# Substitutions in a nanobody against a bacterial DNA-binding protein

Target, a bacterial DNA-binding protein: MKYLIDTHIFLWMLFDETKLTEQAKKILSNINNEIYISLVSYWEISLKFSIGKIELEGIKPDELPDKAKDLGIQLLKITEYEVSTFYKLPRFEHKDPFDRLIIWQAINNNLILISKDKNFEDYLKFGLRLL

Starting nanobody: QVQLVESGGGLVQAGDSLRLSCAASGRTSGIYAEGWFRQAPGKERERVASIKVVIDRTDYADSVKGRFTISRDNAKRTLYLQMNTLKPEDTAVYYCAAQVGFLPLYWGQGTQVTVSS

Here is the predicted structure of the unmutated complex.
């Protein structure tokens, strides 16, 4: 199975596994699953770090790609198609552009999105597969 | 899957040092975290020290901070616990544990540490 993790799931894998559900832990630990992180998540982390909204416990954002590789997490690059067609995804009450672009990538790449954000359920009718 | 074997326990006097070793064999790739736990007679097993391997972050129980040091030797697939300034209260069976991915812990059989006054 192929999965995309959101930014919070990635940070919890690194810094606070107690926030992961038991179901998420089983999926993330299964060697037969392909786990992706979006390039958008790295951009979000770097931005929020620079303005003091995220702490990484002495680790810098540019160290995170290597740590993801150590966890067997693959990079999902972003395409010109994905960013130019982003306008087709409805906003609803969820305004975070990072989250919405990650959702759009999950839909377009047929990936199951792992997240604890209940607001993502609004996108199930647009083809989002949510864990 | 992963087999863990502890060594280095024994009888020592208060103030002495000991170094525990935990040799890992089997499927050692994908280890997320490793740690040392202890269980004194009549007490619950408690975490002593741990290391989150991917981010090289250590954590210690308050009772051992400043006295115990956890470390790893990747080439030898061995986890260490350096125990300095031992106290009678440190008397326990010490267990090595490893977490592969986010699954439940694998455990060693334990090694006895006895600290006499």
């Amino acid at each position: 199975m192929k999965y995309l993790i959101d930014t919070h799931i990635f940070l919890w894998m690194l810094f606070d596994e107690t926030k992961l559900t038991e179901q998420a832990k089983k999926i993330l630990s299964n060697i037969n699953n392909e786990i992706y992180i979006s390039l958008v998540s790295y951009w979000e982390i770097s931005l929020k770090f620079s303005i003091g909204k995220i702490e990484l416990e002495g680790i810098k954002p540019d160290e995170l790609p290597d740590k993801a590789k150590d966890l067997g997490i693959q990079l999902l690059k972003i395409t010109e198609y994905e960013v130019s067609t982003f306008y087709k995804l409805p906003r609803f009450e969820h305004k975070d552009p990072f989250d919405r672009l990650i959702i759009w990538q999950a839909i377009n790449n047929n990936l199951i999105l792992i997240s604890k954000d209940k607001n993502f359920e609004d996108y199930l009718k647009f083809g989002l597969r949510l864990l | 899957q992963v087999q863990l074997v502890e060594s280095g326990g024994g009888l020592v006097q208060a103030g002495d040092s000991l170094r525990l070793s935990c040799a890992a064999s089997g499927r050692t790739s994908g280890i997320y975290a490793e740690g040392w736990f202890r269980q004194a007679p009549g007490k619950e097993r408690e975490r002593v020290a741990s290391i989150k391997v991917v981010i090289d972050r250590t954590d210690y129980a308050d009772s051992v901070k400043g006295r115990f040091t956890i470390s790893r030797d990747n080439a030898k697939r061995t986890l260490y616990l350096q125990m300095n300034t031992l106290k009678p209260e440190d008397t326990a069976v010490y267990y090595c544990a490893a977490q592969v991915g986010f699954l439940p812990l694998y455990w060693g059989q334990g090694t006895q540490v006895t600290v006499s006054s």

The site was mostly helical. CDR2 of the nanobody lay against target Leu14, Phe15, Ile59, Lys67 and Leu71, while Phe102 in CDR3 sat among target Met13, Glu17, Leu20, Lys25 and Leu28. Target Glu17 and Glu57 offered negative charges.

All structures and changes in binding described here were computed, and none was checked by experiment. Each trial modified the baseline, meaning the best design up to that point. Numbering is sequential along each chain, and residues belong to the nanobody unless marked as the target's.

## Trial 1: p.Tyr32Arg/p.Arg57Gln

Tyr32 in CDR1 hydrogen-bonded to the backbone of target Met13 and touched target Glu17 and Leu71. Arg57 in CDR2 formed a salt bridge with target Glu57. The substitutions were predicted to weaken binding and were dropped. No reliable pose emerged, but losing aromatic packing or the charge pair could have been responsible.

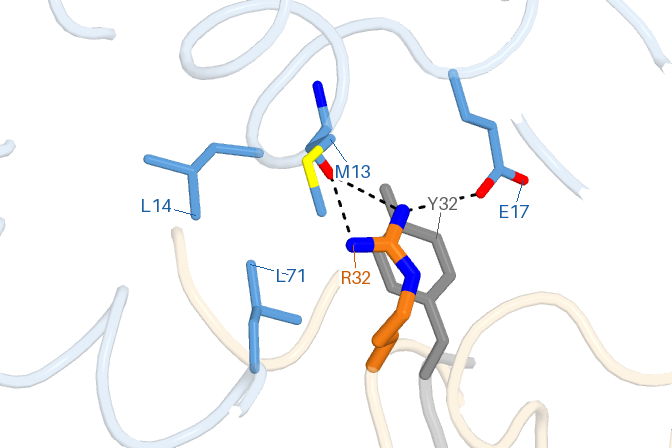
p.Tyr32Arg, with the old side chain gray, the new one orange, and target Met13, Leu14, Glu17 and Leu71 blue. Each close-up shows one of several predicted models, with close polar atoms joined by dashes; the text follows the consensus of the predictions, so the two can differ.

## Trial 2: p.Lys52Leu/p.Arg57Gly

In CDR2, Lys52 donated a hydrogen bond to the backbone of target Phe15, and Arg57 paired with target Glu57. Replacing both was predicted to impair binding, so the starting design stayed. The variant's placement was uncertain, though removing two positive charges near target glutamates was plausibly costly.

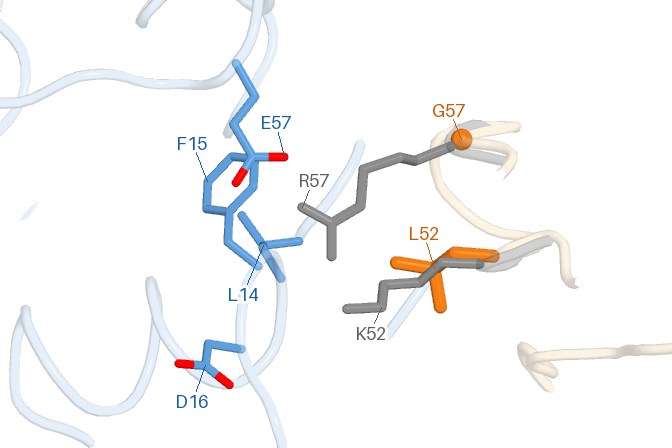
p.Lys52Leu/p.Arg57Gly beside target Leu14, Phe15, Asp16 and Glu57.

## Trial 3: p.Ser29Met/p.Gly30Pro

Neither Ser29 nor Gly30 in CDR1 had a consistent target contact. This pair was predicted to strengthen binding and entered the baseline. Met29 lay against target Ser29, Asn30 and Ile31, and Pro30 against target Asp70. The Tyr32 hydrogen bond moved from the backbone of target Met13 to that of target Leu71, while Lys52 lost its bond. Added packing or a stiffer loop may have helped.

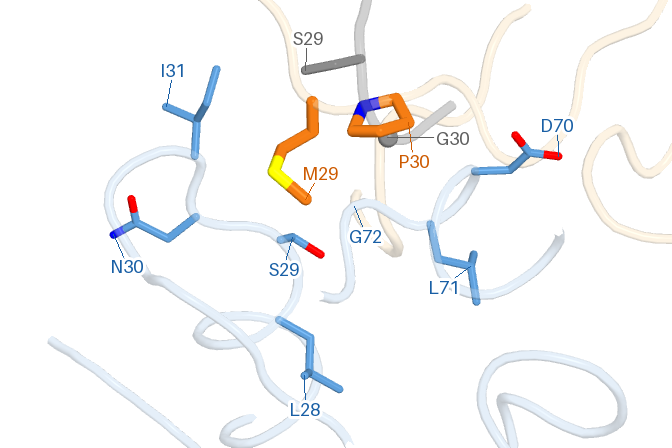
p.Ser29Met/p.Gly30Pro with target Ser29, Asn30, Ile31 and Asp70.

## Trial 4: p.Val54Thr/p.Arg57Tyr

Val54 in CDR2 touched target Lys67 and Leu71, its backbone hydrogen-bonding to the lysine. Arg57 now bonded to the backbone of target Glu57. The changes were predicted to weaken binding greatly and were discarded. Without a dependable pose, the cause remained open: perhaps a hydroxyl against nonpolar surface, perhaps the missing charge.

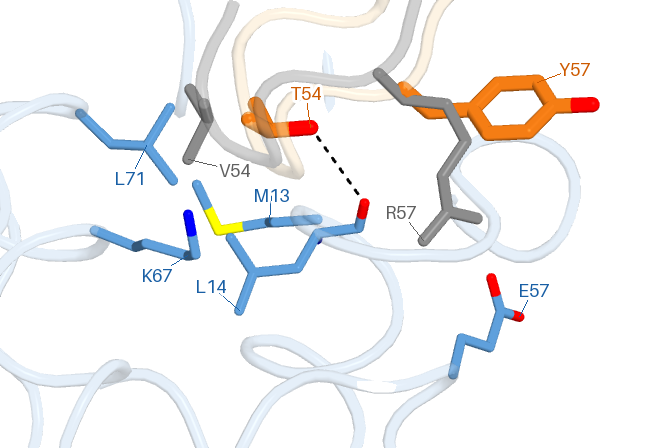
p.Val54Thr/p.Arg57Tyr near target Glu57, Lys67 and Leu71.

## Trial 5: p.Ala33Thr/p.Asp56Gly

Ala33 in CDR1 and Asp56 in CDR2 made no lasting contact with the target. Their replacement was predicted to improve binding, and both substitutions were kept. The new residues made no lasting contact either, but Arg57 switched its hydrogen bond to the backbone of target Phe15. The benefit was probably indirect, through loop shape or reduced negative charge.

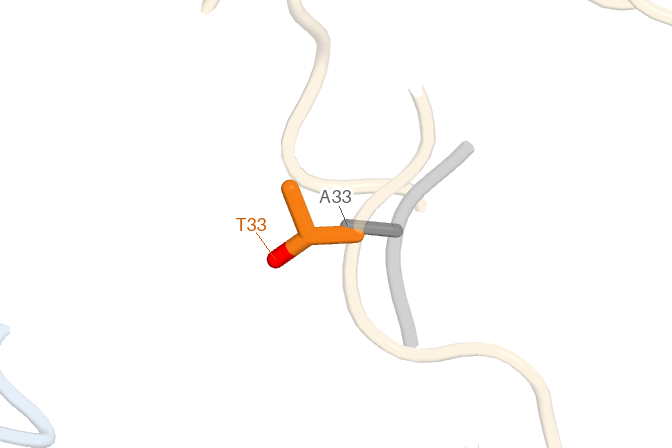
p.Ala33Thr, with no target residue near enough to draw.

## Trial 6: p.Pro30Gly/p.Thr33Ser

Pro30 rested on target Asp70 and Leu71, whereas Thr33 had no regular partner. The variant was predicted to impair binding and was set aside. Gly30 made a backbone-to-backbone hydrogen bond with target Asp70, and Ser33 stayed unengaged. Met29 lost its packing, and Tyr32 lost its hydrogen bond while gaining contact with target Met13. Flexible glycine may have loosened CDR1.

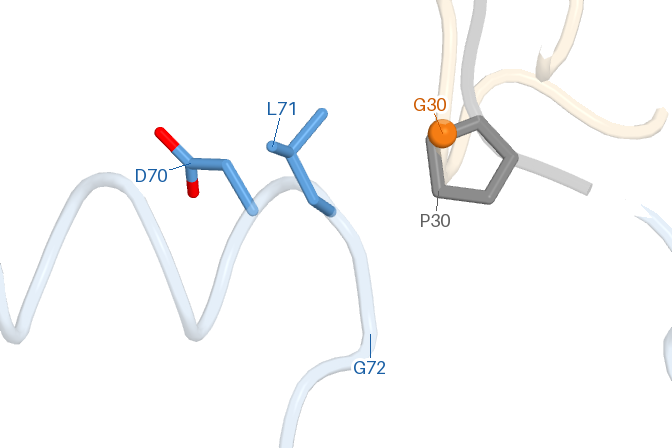
p.Pro30Gly beside target Asp70, Leu71 and Gly72.

## Trial 7: p.Met29Phe/p.Gln99Arg

Met29 touched target Ser29 and Ile31, and Gln99 in CDR3 hydrogen-bonded to target Glu17. Predicted binding was essentially unchanged, so the baseline stood. Phe29 additionally reached target Leu28 and Asn30, and both Arg99 and Lys52 formed salt bridges with target Glu17. Pro30 lost its packing, however, possibly offsetting those gains.

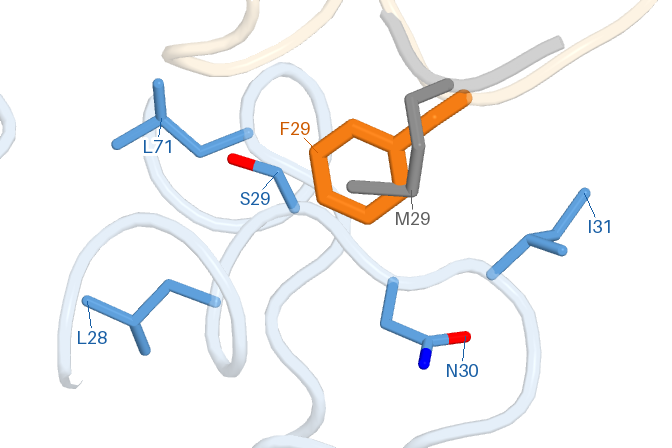
p.Met29Phe with target Leu28, Ser29, Asn30 and Ile31.

## Trial 8: p.Tyr32Trp/p.Gln99His

Tyr32 leaned on target Leu71 and bonded to its backbone, while Gln99 bonded to target Glu17. The pair was predicted to impair binding severely and was rejected. Trp32 touched target Met13 and Leu71, but His99 had no stable partner. Losing both hydrogen bonds may have outweighed a new salt bridge from Lys52 to target Glu17.

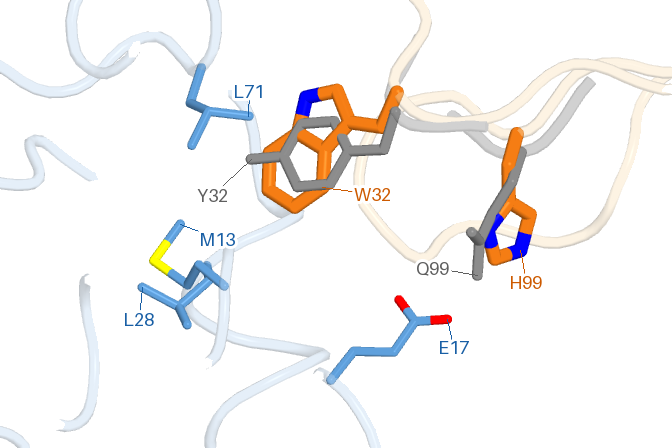
p.Tyr32Trp/p.Gln99His among target Met13, Glu17, Leu28 and Leu71.

## Trial 9: p.Arg57Ser/p.Leu103Tyr

Arg57 engaged target Glu57 and the backbone of target Phe15, and Leu103 in CDR3 lay against target Ser29. These substitutions were predicted to weaken binding sharply and went no further. The complex could not be modelled confidently, but short, neutral serine was unlikely to replace arginine's interactions.

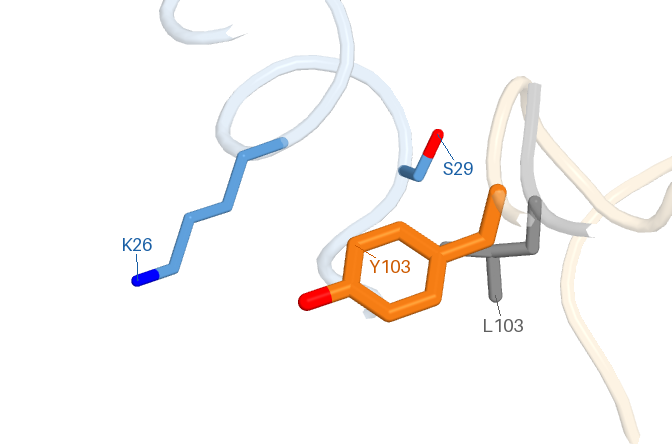
p.Leu103Tyr near target Lys26 and Ser29.

## Trial 10: p.Thr28Phe/p.Gly101Asp

Thr28 in CDR1 only grazed target Ile31, as Gly101 in CDR3 did target Ser29. A large loss of binding was predicted, leaving the baseline in place. There was no trustworthy pose to explain it. Either larger side chain might have crowded the interface, or CDR3 might have needed glycine's backbone freedom.

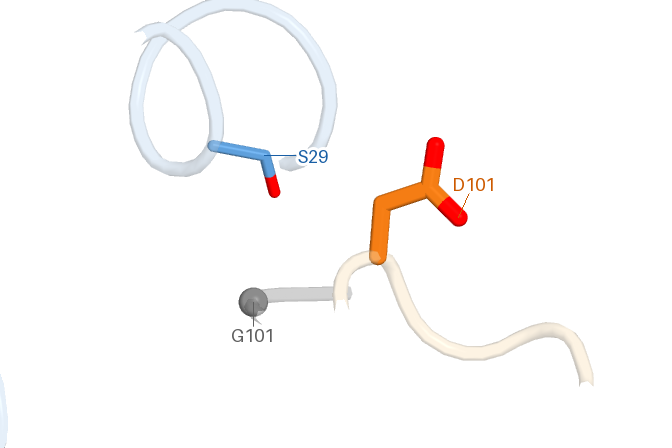
p.Gly101Asp beside target Ser29.

## Trial 11: p.Tyr32Asp/p.Val54Ile

Tyr32 packed against and bonded to target Leu71, and Val54 contacted target Lys67, Asp70 and Leu71. The combination was predicted to weaken binding and was dropped. Ile54 kept valine's contacts and added target Leu14. Asp32 seemed the likelier cause, since it gave up tyrosine's interactions and brought a negative charge close to target Glu17.

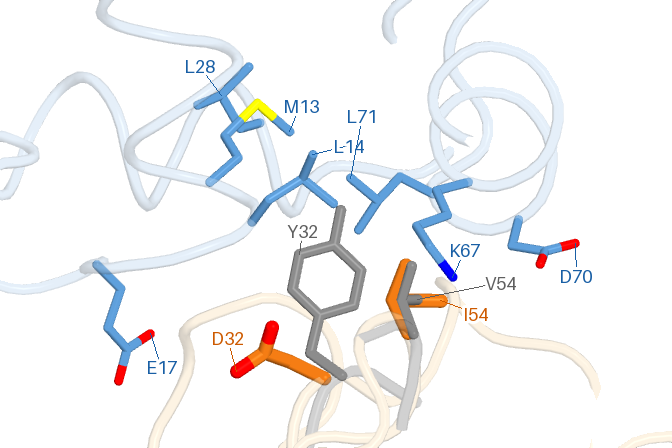
p.Tyr32Asp/p.Val54Ile with target Leu14, Glu17, Lys67 and Leu71.

## Trial 12: p.Ile55Tyr/p.Gly101Thr

Ile55 in CDR2 nestled among target Leu14, Phe15 and Ile59, while Gly101 brushed target Ser29. Changing both was predicted to impair binding greatly, and neither change was kept. No credible pose resulted. Tyrosine may have been too bulky or polar for that hydrophobic patch, although Thr101 could also have contributed.

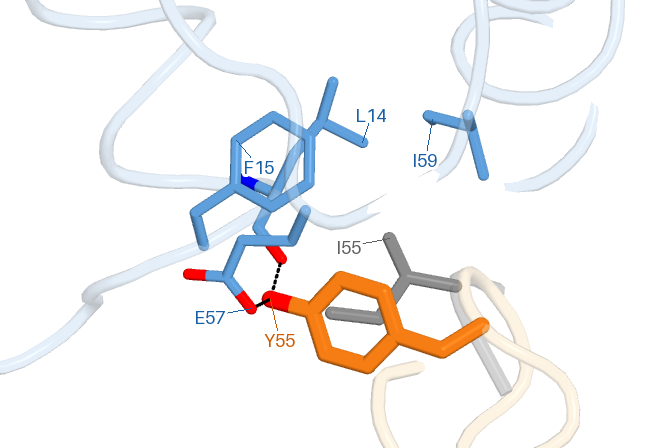
p.Ile55Tyr among target Leu14, Phe15, Glu57 and Ile59.

## Trial 13: p.Lys52Tyr/p.Arg57Ile

Lys52 lightly touched target Leu14 and Glu17, and Arg57 held target Phe15 and Glu57. Binding was predicted to weaken substantially, so the baseline remained. The arrangement was unresolved, but as in trial 2, CDR2 had lost two positive charges that probably complemented the target's glutamates.

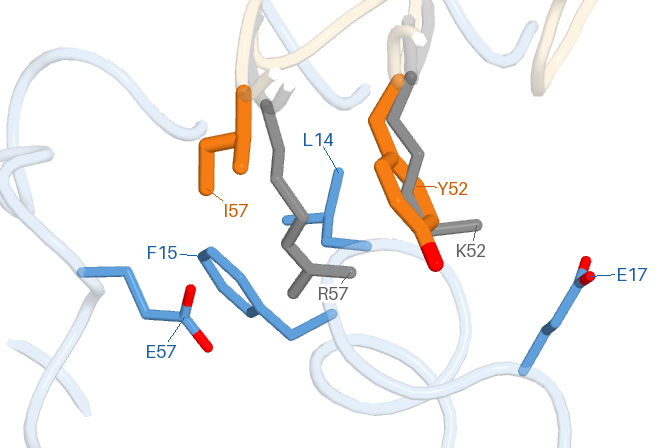
p.Lys52Tyr/p.Arg57Ile near target Leu14, Phe15, Glu17 and Glu57.

## Trial 14: p.Ile55Tyr/p.Leu103Met

Ile55 covered target Leu14, Phe15 and Ile59, and Leu103 met target Ser29. The pair was predicted to impair binding severely and was discarded. It too lacked a reliable pose. A second large loss with Tyr55 suggested a poor fit there, although neither trial isolated that substitution.

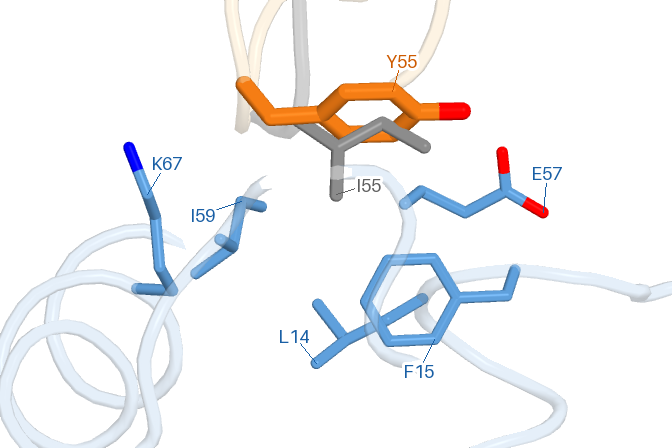
p.Ile55Tyr with target Leu14, Phe15, Ile59 and Lys67.

## Trial 15: p.Val54Pro/p.Arg57Phe

Val54 packed against target Lys67, Asp70 and Leu71, while Arg57 made polar links to target Phe15 and Glu57. The substitutions were predicted to weaken binding and were not retained. Pro54 preserved the backbone hydrogen bond to target Lys67 but packed only against target Leu71, and Tyr32 lost its hydrogen bond. Phe57 touched target Phe15, Glu57 and Ile59, apparently too little to repay the lost interactions.

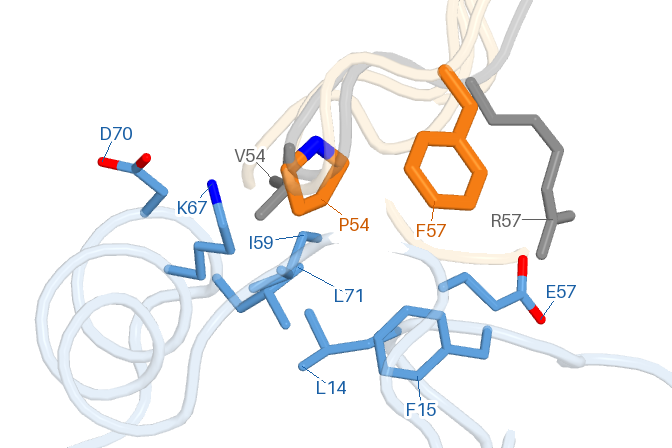
p.Val54Pro/p.Arg57Phe beside target Phe15, Glu57, Ile59, Lys67 and Leu71.

## Trial 16: p.Pro30Gly/p.Val54Ile

Pro30 and Val54 both touched target Asp70 and Leu71, with Val54 also holding target Lys67. This variant was predicted to impair binding and was set aside. Ile54 traded target Asp70 for target Leu14, Gly30 bonded to the backbone of target Asp70, and Arg27 reached target Ile31. As in trial 6, Met29 lost its packing and Tyr32 its hydrogen bond, suggesting that proline organized CDR1.

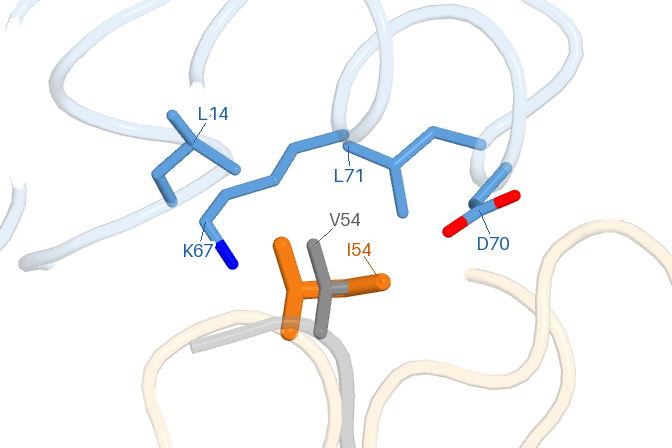
p.Val54Ile among target Leu14, Lys67, Asp70 and Leu71.

## Trial 17: p.Gln99Arg/p.Leu105Trp

In CDR3, Gln99 hydrogen-bonded to target Glu17, and Leu105 had no persistent contact. Together the substitutions were predicted to strengthen binding, and they joined the baseline. Arg99 and Lys52 formed salt bridges with target Glu17, and Tyr32 gained target Met13. Unlike in trial 7, Pro30 kept its packing, which may have let the charge pairs pay off. Trp105 stayed unengaged but could have acted indirectly.

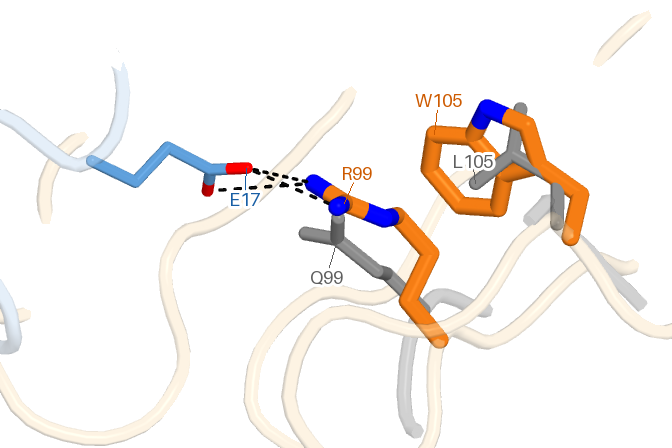
p.Gln99Arg/p.Leu105Trp with target Glu17.

## Trial 18: p.Met29Gly/p.Val54Ile

Met29 lay along target Ser29, Asn30 and Ile31, and Val54 against target Lys67, Asp70 and Leu71. The changes were predicted to leave binding about the same and were not adopted. Ile54 reproduced valine's contacts, Gly29 merely skimmed target Ile31, and Pro30 lost target Asp70. The methionine's packing therefore seemed dispensable, unless isoleucine compensated.

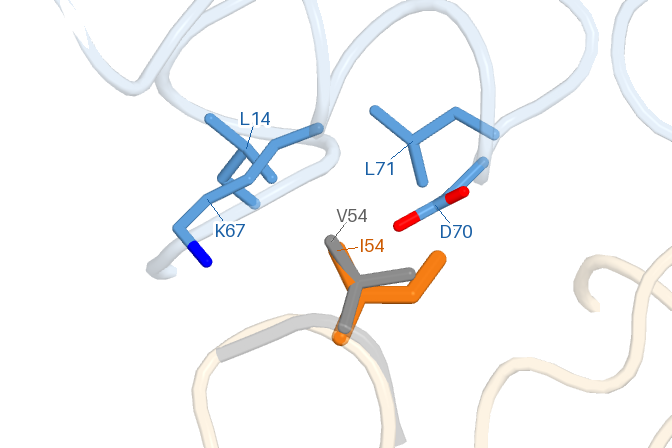
p.Val54Ile beside target Leu14, Lys67, Asp70 and Leu71.

## The final design

The best design came from trial 17 and carried p.Ser29Met/p.Gly30Pro/p.Ala33Thr/p.Asp56Gly/p.Gln99Arg/p.Leu105Trp. It was predicted to bind far better than the starting nanobody, with moderate confidence in the modelled interface.

Final nanobody: QVQLVESGGGLVQAGDSLRLSCAASGRTMPIYTEGWFRQAPGKERERVASIKVVIGRTDYADSVKGRFTISRDNAKRTLYLQMNTLKPEDTAVYYCAARVGFLPWYWGQGTQVTVSS

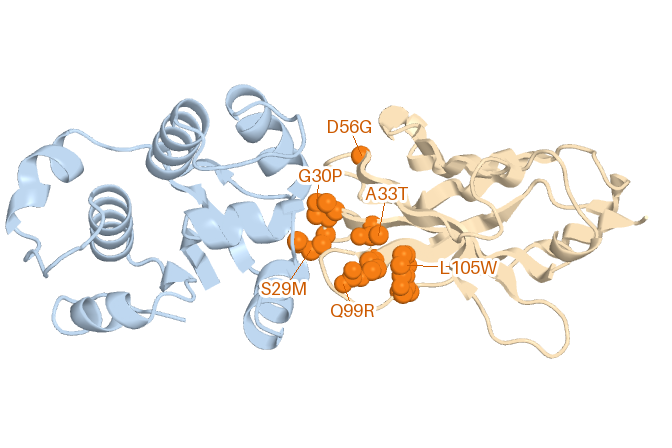
The final complex, with the target pale blue, the nanobody pale orange, and side chains that differ from the start as orange spheres.

## What this target wants from a binder

The predictions favored hydrophobic packing supported by positive charge, although substitutions always came in pairs, so individual preferences remain inferences. Aliphatic residues suited CDR2: Ile55 on target Leu14, Phe15 and Ile59, and valine, or possibly isoleucine, at position 54 against target Lys67 and Leu71. In CDR3, Leu103 covered target Ser29, and aromatic Phe102 packed broadly but was never varied.

The favored charges were Arg57 facing target Glu57, and Lys52 with Arg99 facing target Glu17. Every variant that replaced Arg57 was predicted to bind more weakly. In CDR1, the predictions preferred rigid Pro30 and Tyr32, which offered both a ring and a hydrogen bond to the target's backbone, while position 29 appeared tolerant. Thr33 with Gly56 was also favored despite making no direct contact.

The predictions argued against stripping positive charge from CDR2, placing an acid near target Glu17, restoring glycine at position 30, putting threonine or proline at 54 or tyrosine at 55, and adding a side chain at Gly101.